The target is pyridoxamine 5'-phosphate oxidase from an Actinomycetes bacterium.

Target sequence: MPRAEHPLGGAFAHPPPGERPISPQPSYGVPTEGGEMMPWTFVAERLQASRNYWVVTVGPGNRPHTAPVWGVLVADDLFFETSSTTRKARNLARNPAAVVHTESGDEVVIVEGAAISFRPSEDTGGRIARAFAGKYEAYEPDPADWADGGLYRIEPRVVFAWRDMPTATCWRFR

Starting sequence of the 64-residue minibinder: MSEKERLLALSKRLLRETRSPFVKKLFRAAIAAVEEALRNPTPENDDKAKRVVAQAVRKYEQEI

Here is the predicted structure of the unmutated complex.
């Protein structure tokens, strides 16, 4: 039976309510009670605007591996691309658990969840390819190249974001 | 050998070496940009050739 092509799911379109991260140590300093939580737009804008994303994967022996990737946000789904020959791709084939975060340590966005191999339909592949071409100079991907892998969609479980500790916020997608 | 000729040779070598179809596409674009800058040497074309080659090399190095 042929598999239906995977539609865009909009995983980042409708976040759950934001929550304070619970600090077990009052001596961590900045109380979370005095500041306003980060709005979800802080996350969405940074996922949209980031040029590179850091991807953390789990390797043999439960060793973490991290590397930068190119990625795009299309219809509120986050995709990234990497060759099947890379360490991160081999890690993800064994264990889809991943962390993806943007570049800044001062305006923080961290997505914990899974990176799932994604094989787009012709129409969806065209949208994703145009997003890459619009974002990265002189890069015009052919969606047919993703038929054998190399494109991943992020399924968020928990997102963290902050500018400082009074603003620290998490969103639990599950 | 000129700097553009060195960039062209590097791009052709790395095109052969990479196993990534995505990085191969970047080096093909880099080669095209350097060839255009050799044919029509303007500051804009020269700068583009440098940027596109550098981008392709960074992606080649990042594919780990």
């Amino acid at each position: 039976m042929p598999r239906a092509e995977h539609p865009l799911g909009g995983a980042f379109a409708h976040p759950p309510p934001g929550e304070r991260p619970i600090s077990p140590q009052p001596s961590y300093g900045v109380p979370t009670e005095g500041g306003e939580m980060m709005p979800w737009t802080f996350v969405a804008e940074r996922l949209q605007a980031s040029r590179n994303y850091w991807v953390v994967t789990v390797g043999p022996g439960n060793r973490p591996h991290t590397a930068p990737v190119w990625g795009v946000l299309v219809a509120d789904d986050l995709f990234f691309e990497t060759s099947s020959t890379t360490r991160k791709a081999r890690n993800l084939a064994r264990n889809p658990a991943a962390v993806v975060h943007t570049e800044s340590g001062d305006e923080v966005v961290i997505v914990e969840g899974a990176a799932i191999s994604f094989r787009p339909s012709e129409d969806t592949g065209g949208r994703i390819a145009r997003a890459f071409a619009g974002k990265y100079e002189a890069y015009e991907p052919d969606p047919a190249d993703w038929a054998d892998g190399g494109l991943y969609r992020i399924e968020p479980r928990v997102v963290f974001a902050w500018r400082d500790m009074p603003t620290a916020t998490c969103w639990r997608f599950r | 050998m000129s700097e553009k000729e060195r960039l062209l040779a590097l791009s052709k070598r790395l095109l052969r070496e990479t196993r990534s179809p995505f990085v191969k596409k970047l080096f093909r674009a880099a080669i095209a940009a350097v060839e255009e800058a050799l044919r029509n040497p303007t500051p804009e074309n020269d700068d583009k050739a440098k940027r596109v080659v550098a981008q392709a090399v960074r992606k080649y190095e990042q594919e780990i």

All structures and effects on binding described here are computational predictions, not measurements.

## Design 1: K25R

With K25R in the binder, predicted binding holds about steady against the baseline, the best design so far, which is initially the starting sequence. K25, in helix 2, rests on target Y139 and P141 and forms a salt bridge with D145. Arginine adds a salt bridge to target D142 but leaves Y139, and these changes may offset each other. The substitution is not kept.

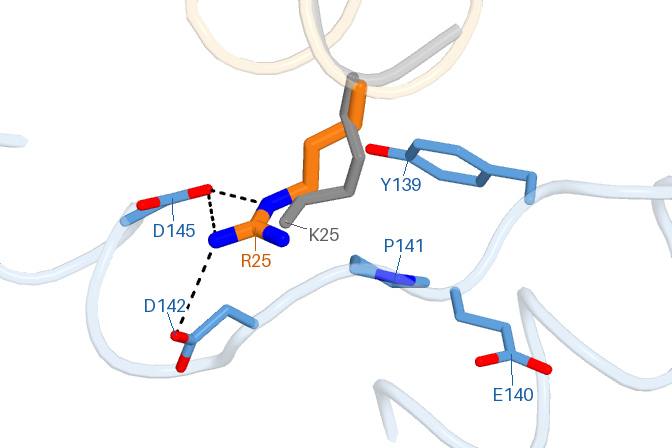
K25R beside target Y139, P141, D142 and D145, with the old side chain in gray, the new one in orange and target residues in blue. Each close-up shows one of several predicted models, with close polar atoms joined by dashes; a bond that most other predictions lack is treated as absent in the text.

## Design 2: P21I and K25F

In the variant carrying P21I and K25F, predicted binding is weaker than in the baseline. In helix 2, P21 only grazes target S83, whereas I21 lies against D145. F25 touches target Y139 and E140 but cannot form the lysine's salt bridge. The binder's terminal I64 also loses target H65, A67 and K88. Neither substitution can be blamed alone, and both are dropped.

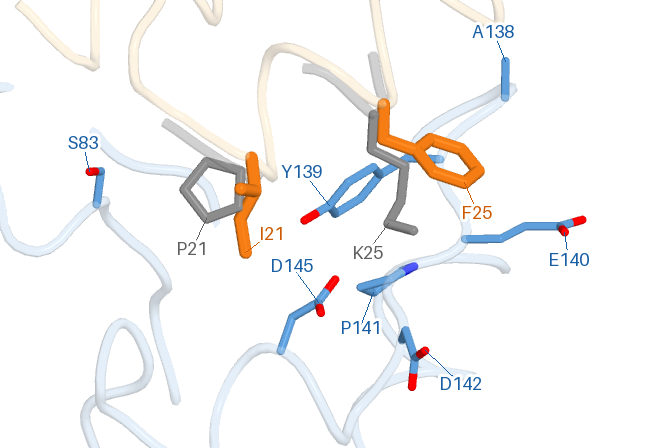
P21I and K25F near target S83, Y139, E140 and D145.

## Design 3: R16A and K59R

Together, R16A and K59R are expected to leave the binder better able to bind the target. Position 16, in helix 1, makes no stable target contact before or after. In helix 3, R59 retains the lysine's packing against target W70 and adds a salt bridge to E81 and a hydrogen bond to its backbone. Elsewhere, binder Q62 gains a hydrogen bond to target N52, while binder K25 and I64 lose their links to target D145 and K88, respectively.

Arginine's flat, charged end suits a site offering both an aromatic ring and a carboxylate, making K59R the likelier cause, though it is not tested alone. Both substitutions enter the baseline.

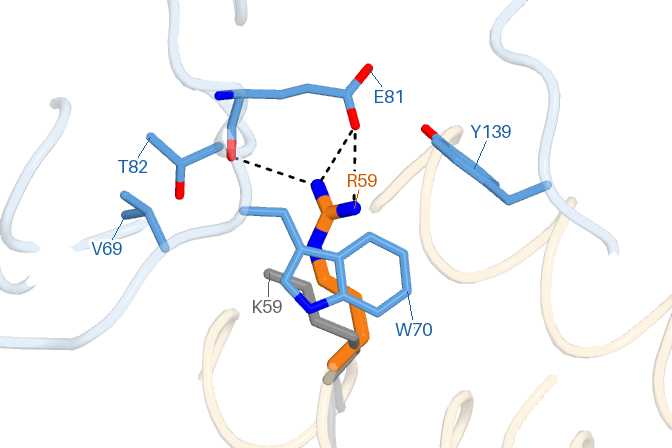
K59R among target V69, W70, E81, T82 and Y139.

## Design 4: F22N

Compared with the new baseline, F22N is predicted to bind worse. F22, in helix 2, nestles among target E81, T82, S83, W146 and G150. Asparagine instead hydrogen-bonds to target E81 and Y139 and packs against Y139 and P141, which binder K25 no longer touches. The polar contacts apparently cannot replace the broad packing of the ring, and F22 stays.

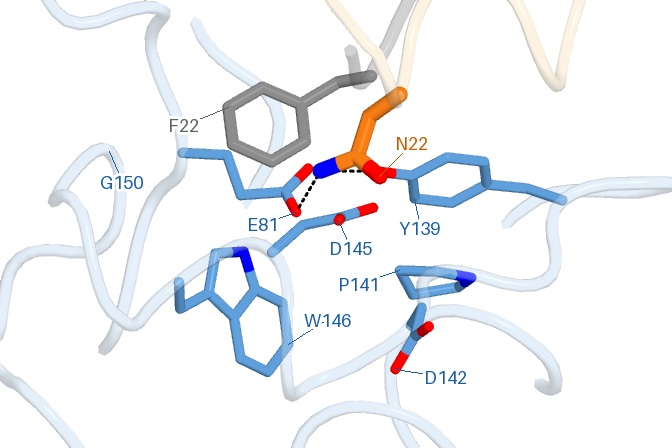
F22N with target E81, Y139, P141, W146 and G150.

## Design 5: F22T and Q62F

The pairing of F22T and Q62F seems, as modelled, to hurt binding. Like asparagine, T22 hydrogen-bonds to target E81 and Y139 but gives up most of the ring's packing. In helix 3, F62 loses the glutamine's hydrogen bond to target N52 while spreading across N52, P68, V69 and W70. The loss resembles that of F22N, although the separate effect of Q62F is unknown. Neither is retained.

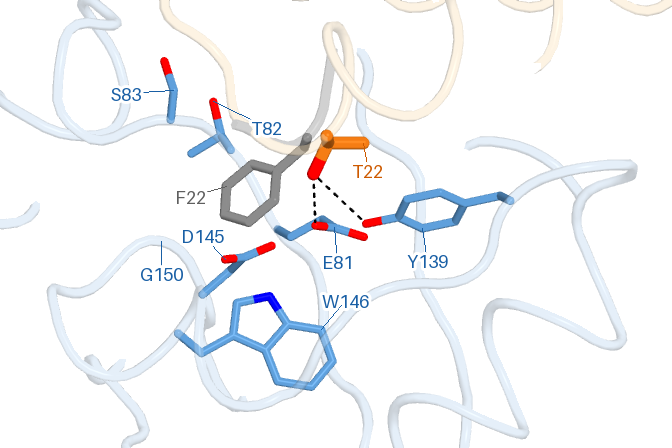
F22T with target E81, T82, S83, Y139 and W146.

## Design 6: L26I and E63S

Applied to the baseline, L26I with E63S is predicted to strongly disfavor binding. In helix 2, I26 keeps the leucine's partners, target W70 and Y139. E63, in the binder's terminal loop, hydrogen-bonds to target T82 and the S83 backbone and lies against T86, whereas the shorter serine makes no lasting contact. Lost reach at position 63 is a plausible cause, but isoleucine's different branching may also contribute. Both are discarded.

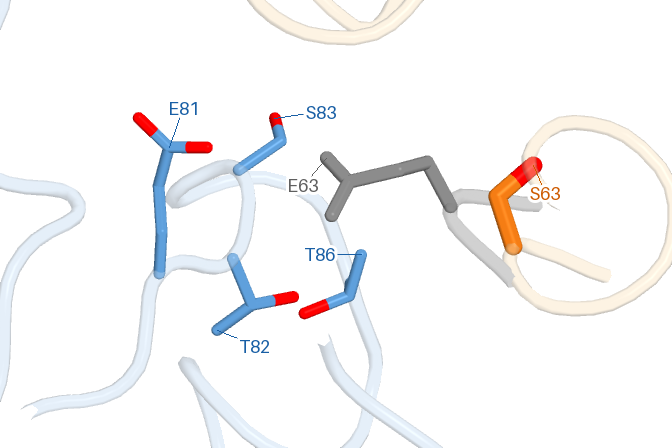
E63S beside target E81, T82, S83 and T86.

## Design 7: L26H and V52D

With L26H and V52D in the binder, predicted binding worsens sharply. In the baseline, L26 contacts target W70 and Y139, and V52, in helix 3, contacts target E137 and A138. The variant cannot be placed reliably on the target, so its contacts are unknown. A more polar residue against the aromatic rings and a negative charge beside target E137 could each be costly. The baseline is unchanged.

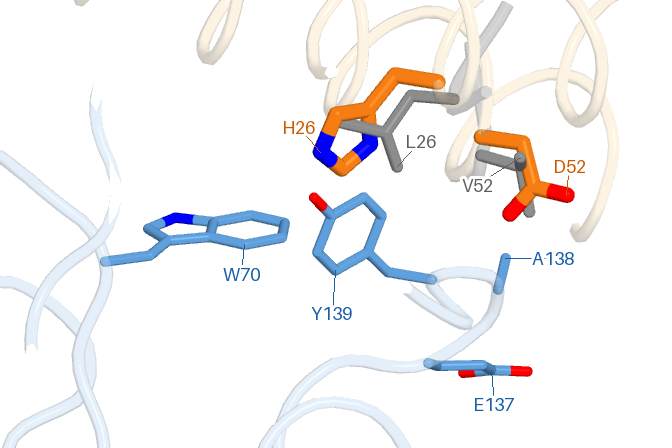
L26H and V52D with target W70, E137, A138 and Y139.

## Design 8: R59D

In the R59D variant, the computed association with the target is far weaker than in the baseline, and no dependable binding arrangement emerges. Aspartate lacks the long side chain that arginine lays against target W70, and it would face E81 with a like charge. Lost packing and repulsion are reasonable inferences, and R59 is kept.

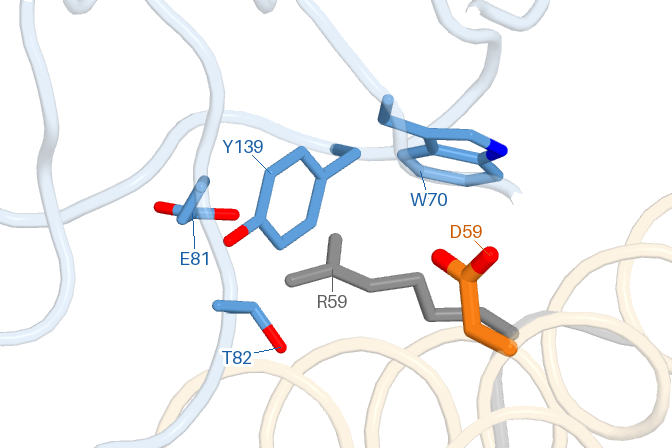
R59D, overlaid on the baseline's pose, with target W70, E81, T82 and Y139.

## Design 9: L26R

L26R is expected to leave the binder much less able to bind the target. The complex is again too uncertain to yield contacts, but here position 26 is changed alone. The surface formed by target W70 and Y139 probably accommodates a compact hydrophobic residue more readily than a long, charged one. The substitution is rejected.

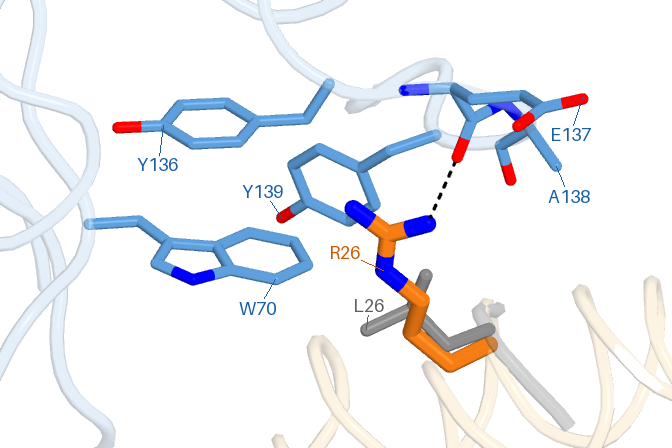
L26R with target W70, Y136, E137, A138 and Y139.

## Design 10: F22V

Relative to the baseline, F22V is predicted to bind far worse. Valine touches only target Y139, abandoning the phenylalanine's contacts with E81, T82, S83, W146 and G150. Hydrophobicity alone therefore seems insufficient. Valine has neither the ring's reach nor the hydrogen bonds that may partly compensate in the asparagine and threonine variants. F22 remains.

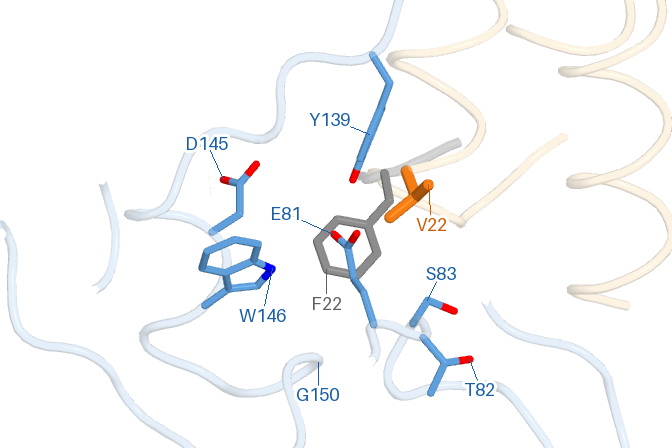
F22V among target E81, T82, S83, Y139, W146 and G150.

## Design 11: R59W

In the modelled complex, R59W seems to hurt binding greatly. Tryptophan covers target P68, V69 and W70 but forfeits the arginine's interactions with E81. Binder F22 also loses its packing against target T82, S83 and W146 and now touches W70, suggesting that the bulky indole disturbs the neighboring fit. New hydrogen bonds to target S83 apparently do not compensate, and R59W is dropped.

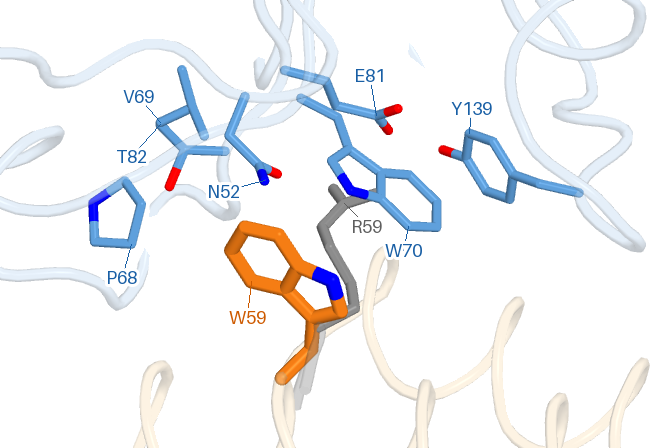
R59W with target P68, V69, W70 and E81.

## Design 12: L26Y

Introduced into the baseline, L26Y is predicted to disfavor binding. Tyrosine keeps target W70 and Y139, adds A138 and hydrogen-bonds to the E137 backbone. However, binder K25 loses target Y139 and E140, and binder Q55 loses target W70. The larger ring may gain its contacts at the expense of its neighbors. Leucine is retained.

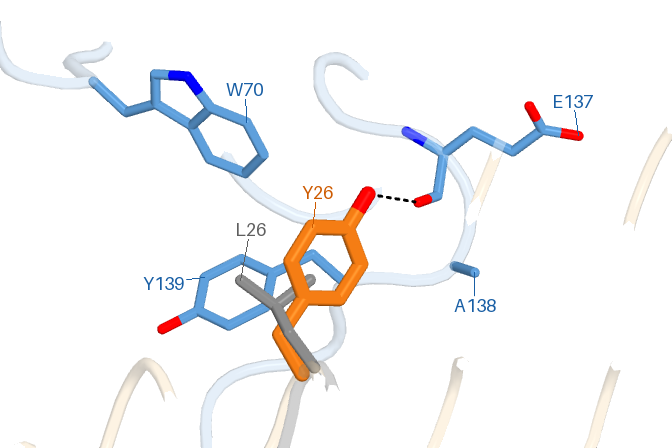
L26Y beside target W70, E137, A138 and Y139.

## Design 13: R59L

With R59L in the binder, computed binding worsens greatly. Leucine still rests against target W70 but offers E81 neither a charge nor a hydrogen bond. Aspartate, tryptophan and leucine differ widely, yet none can form the salt bridge, which points to that pairing as a central contribution of R59. The baseline stands.

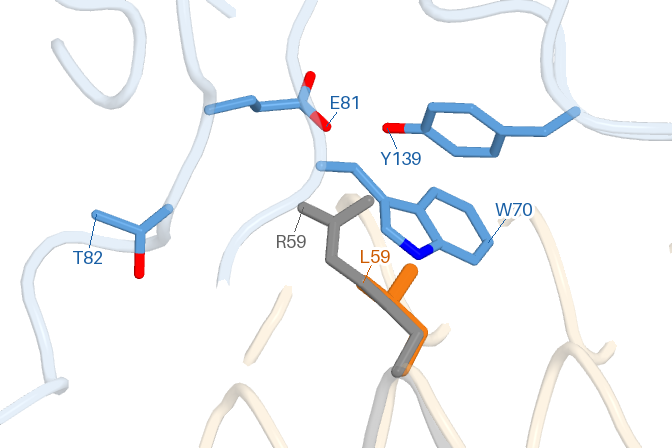
R59L with target W70, E81, T82 and Y139.

## Design 14: Q62M

In the Q62M variant, predicted binding is stronger than in the baseline. Glutamine touches target P68 and hydrogen-bonds to N52. Methionine surrenders that bond but extends across target P68, V69 and W70. Its backbone keeps a hydrogen bond to target K88, and the backbone of binder I64 regains its own. A flexible, nonpolar side chain appears to suit this largely hydrophobic stretch better than an amide. Q62M joins the baseline.

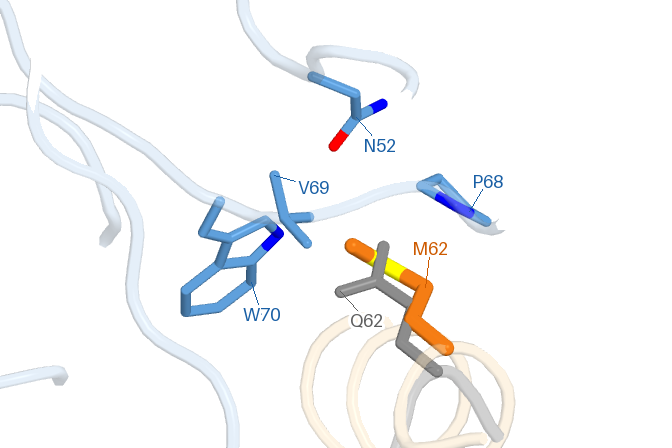
Q62M against target N52, P68, V69 and W70.

## Design 15: A29V and E63H

Against the updated baseline, A29V with E63H is predicted to bind far worse. Position 29, in helix 2, only brushes target A138 as either residue. H63 keeps contact with target T86 but loses the glutamate's hydrogen bonds to T82 and the S83 backbone. As in design 6, the result suggests that this target loop favors a carboxylate as hydrogen-bond acceptor, although neither design isolates position 63. Both substitutions are dropped.

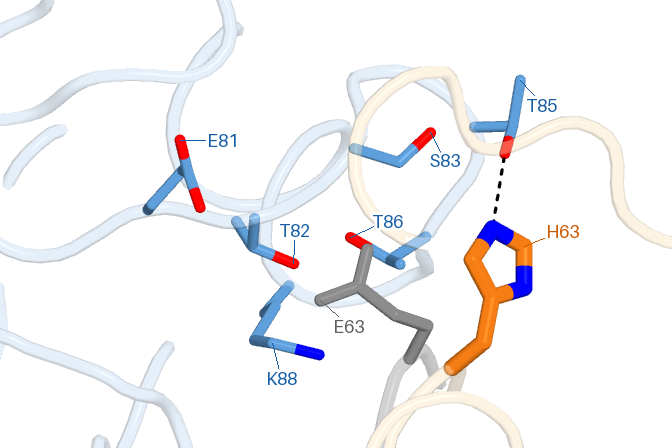
E63H near target T82, S83, T85, T86 and K88.

## Design 16: Q55K

Q55K seems, by prediction, to hurt binding. Q55, in helix 3, lies against target W70 and hydrogen-bonds to target R51 and the E137 backbone. Lysine packs against W70 and E137 but loses these bonds and brings a positive charge close to target R51. A neutral amide, able both to donate and to accept hydrogen bonds, probably fits better. Q55 is kept.

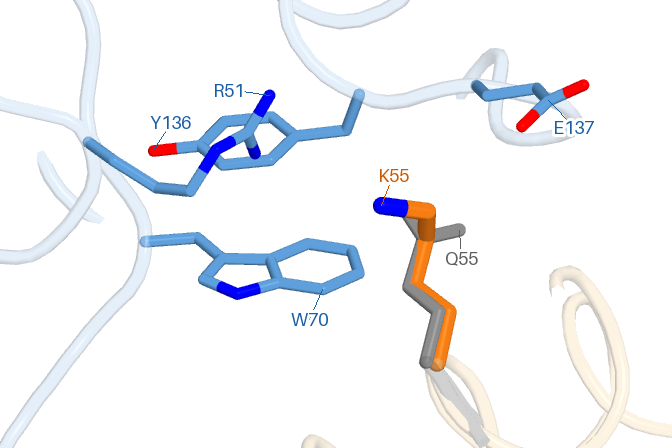
Q55K among target R51, W70, Y136 and E137.

## Design 17: R51Y and Q55K

Applied together to the baseline, R51Y and Q55K are predicted to strongly disfavor binding. The binder's own R51, in helix 3, forms a salt bridge with target E137, which tyrosine reduces to simple packing. K55 again approaches the target's R51, although it now preserves the hydrogen bond to the E137 backbone. The decline exceeds that of Q55K alone, suggesting that the salt bridge matters, at least alongside K55. Neither substitution is adopted.

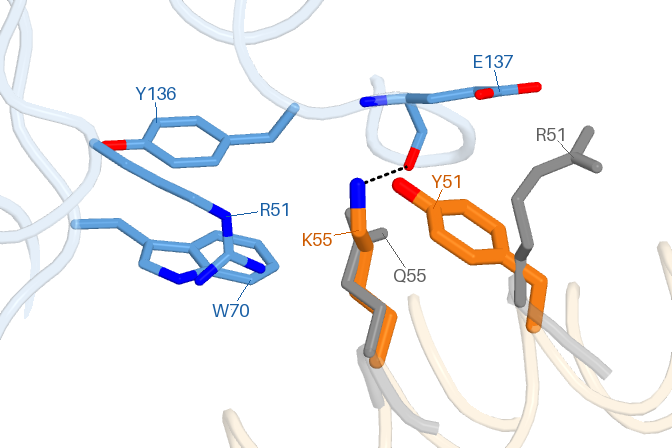
Binder substitutions R51Y and Q55K with target R51, W70, Y136 and E137.

## The final design and the target's preferences

The best design overall is design 14, which carries R16A, K59R and Q62M and is predicted to bind far better than the start, with a confidently modelled interface.

Final sequence: MSEKERLLALSKRLLAETRSPFVKKLFRAAIAAVEEALRNPTPENDDKAKRVVAQAVRRYEMEI

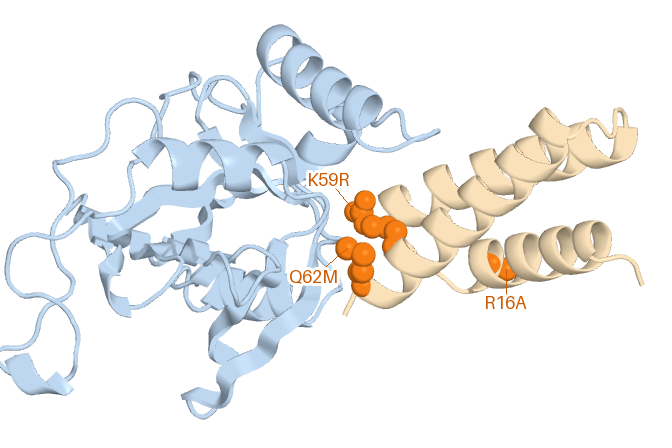
The final complex, with the target in pale blue, the binder in pale orange and the side chains changed by R16A, K59R and Q62M as orange spheres.

In binder helix 2, the predictions favor a large aromatic residue, F22, against target E81, T82, S83, W146 and G150, and a compact hydrophobic one, L26, against target W70 and Y139. Position 25 tolerates lysine or arginine.

In helix 3, they favor R59, which links target W70 and E81, and the flexible, nonpolar M62 over target P68, V69 and W70. A neutral Q55 suits the space beside target R51, while binder R51 supplies a positive charge for target E137 and binder V52 a small nonpolar contact for target A138. In the terminal loop, the carboxylate of E63 appears to suit target T82 and S83, and binder I64 rests on target H65 and A67. The evidence for binder positions 51, 52 and 63 comes only from paired substitutions, and position 64 is never varied.

The predictions argue against shrinking F22, placing charge or extra bulk at position 26, removing the positive charge at 59 or adding one at 55. They also suggest that new contacts bring little benefit when they displace those that neighboring residues already make.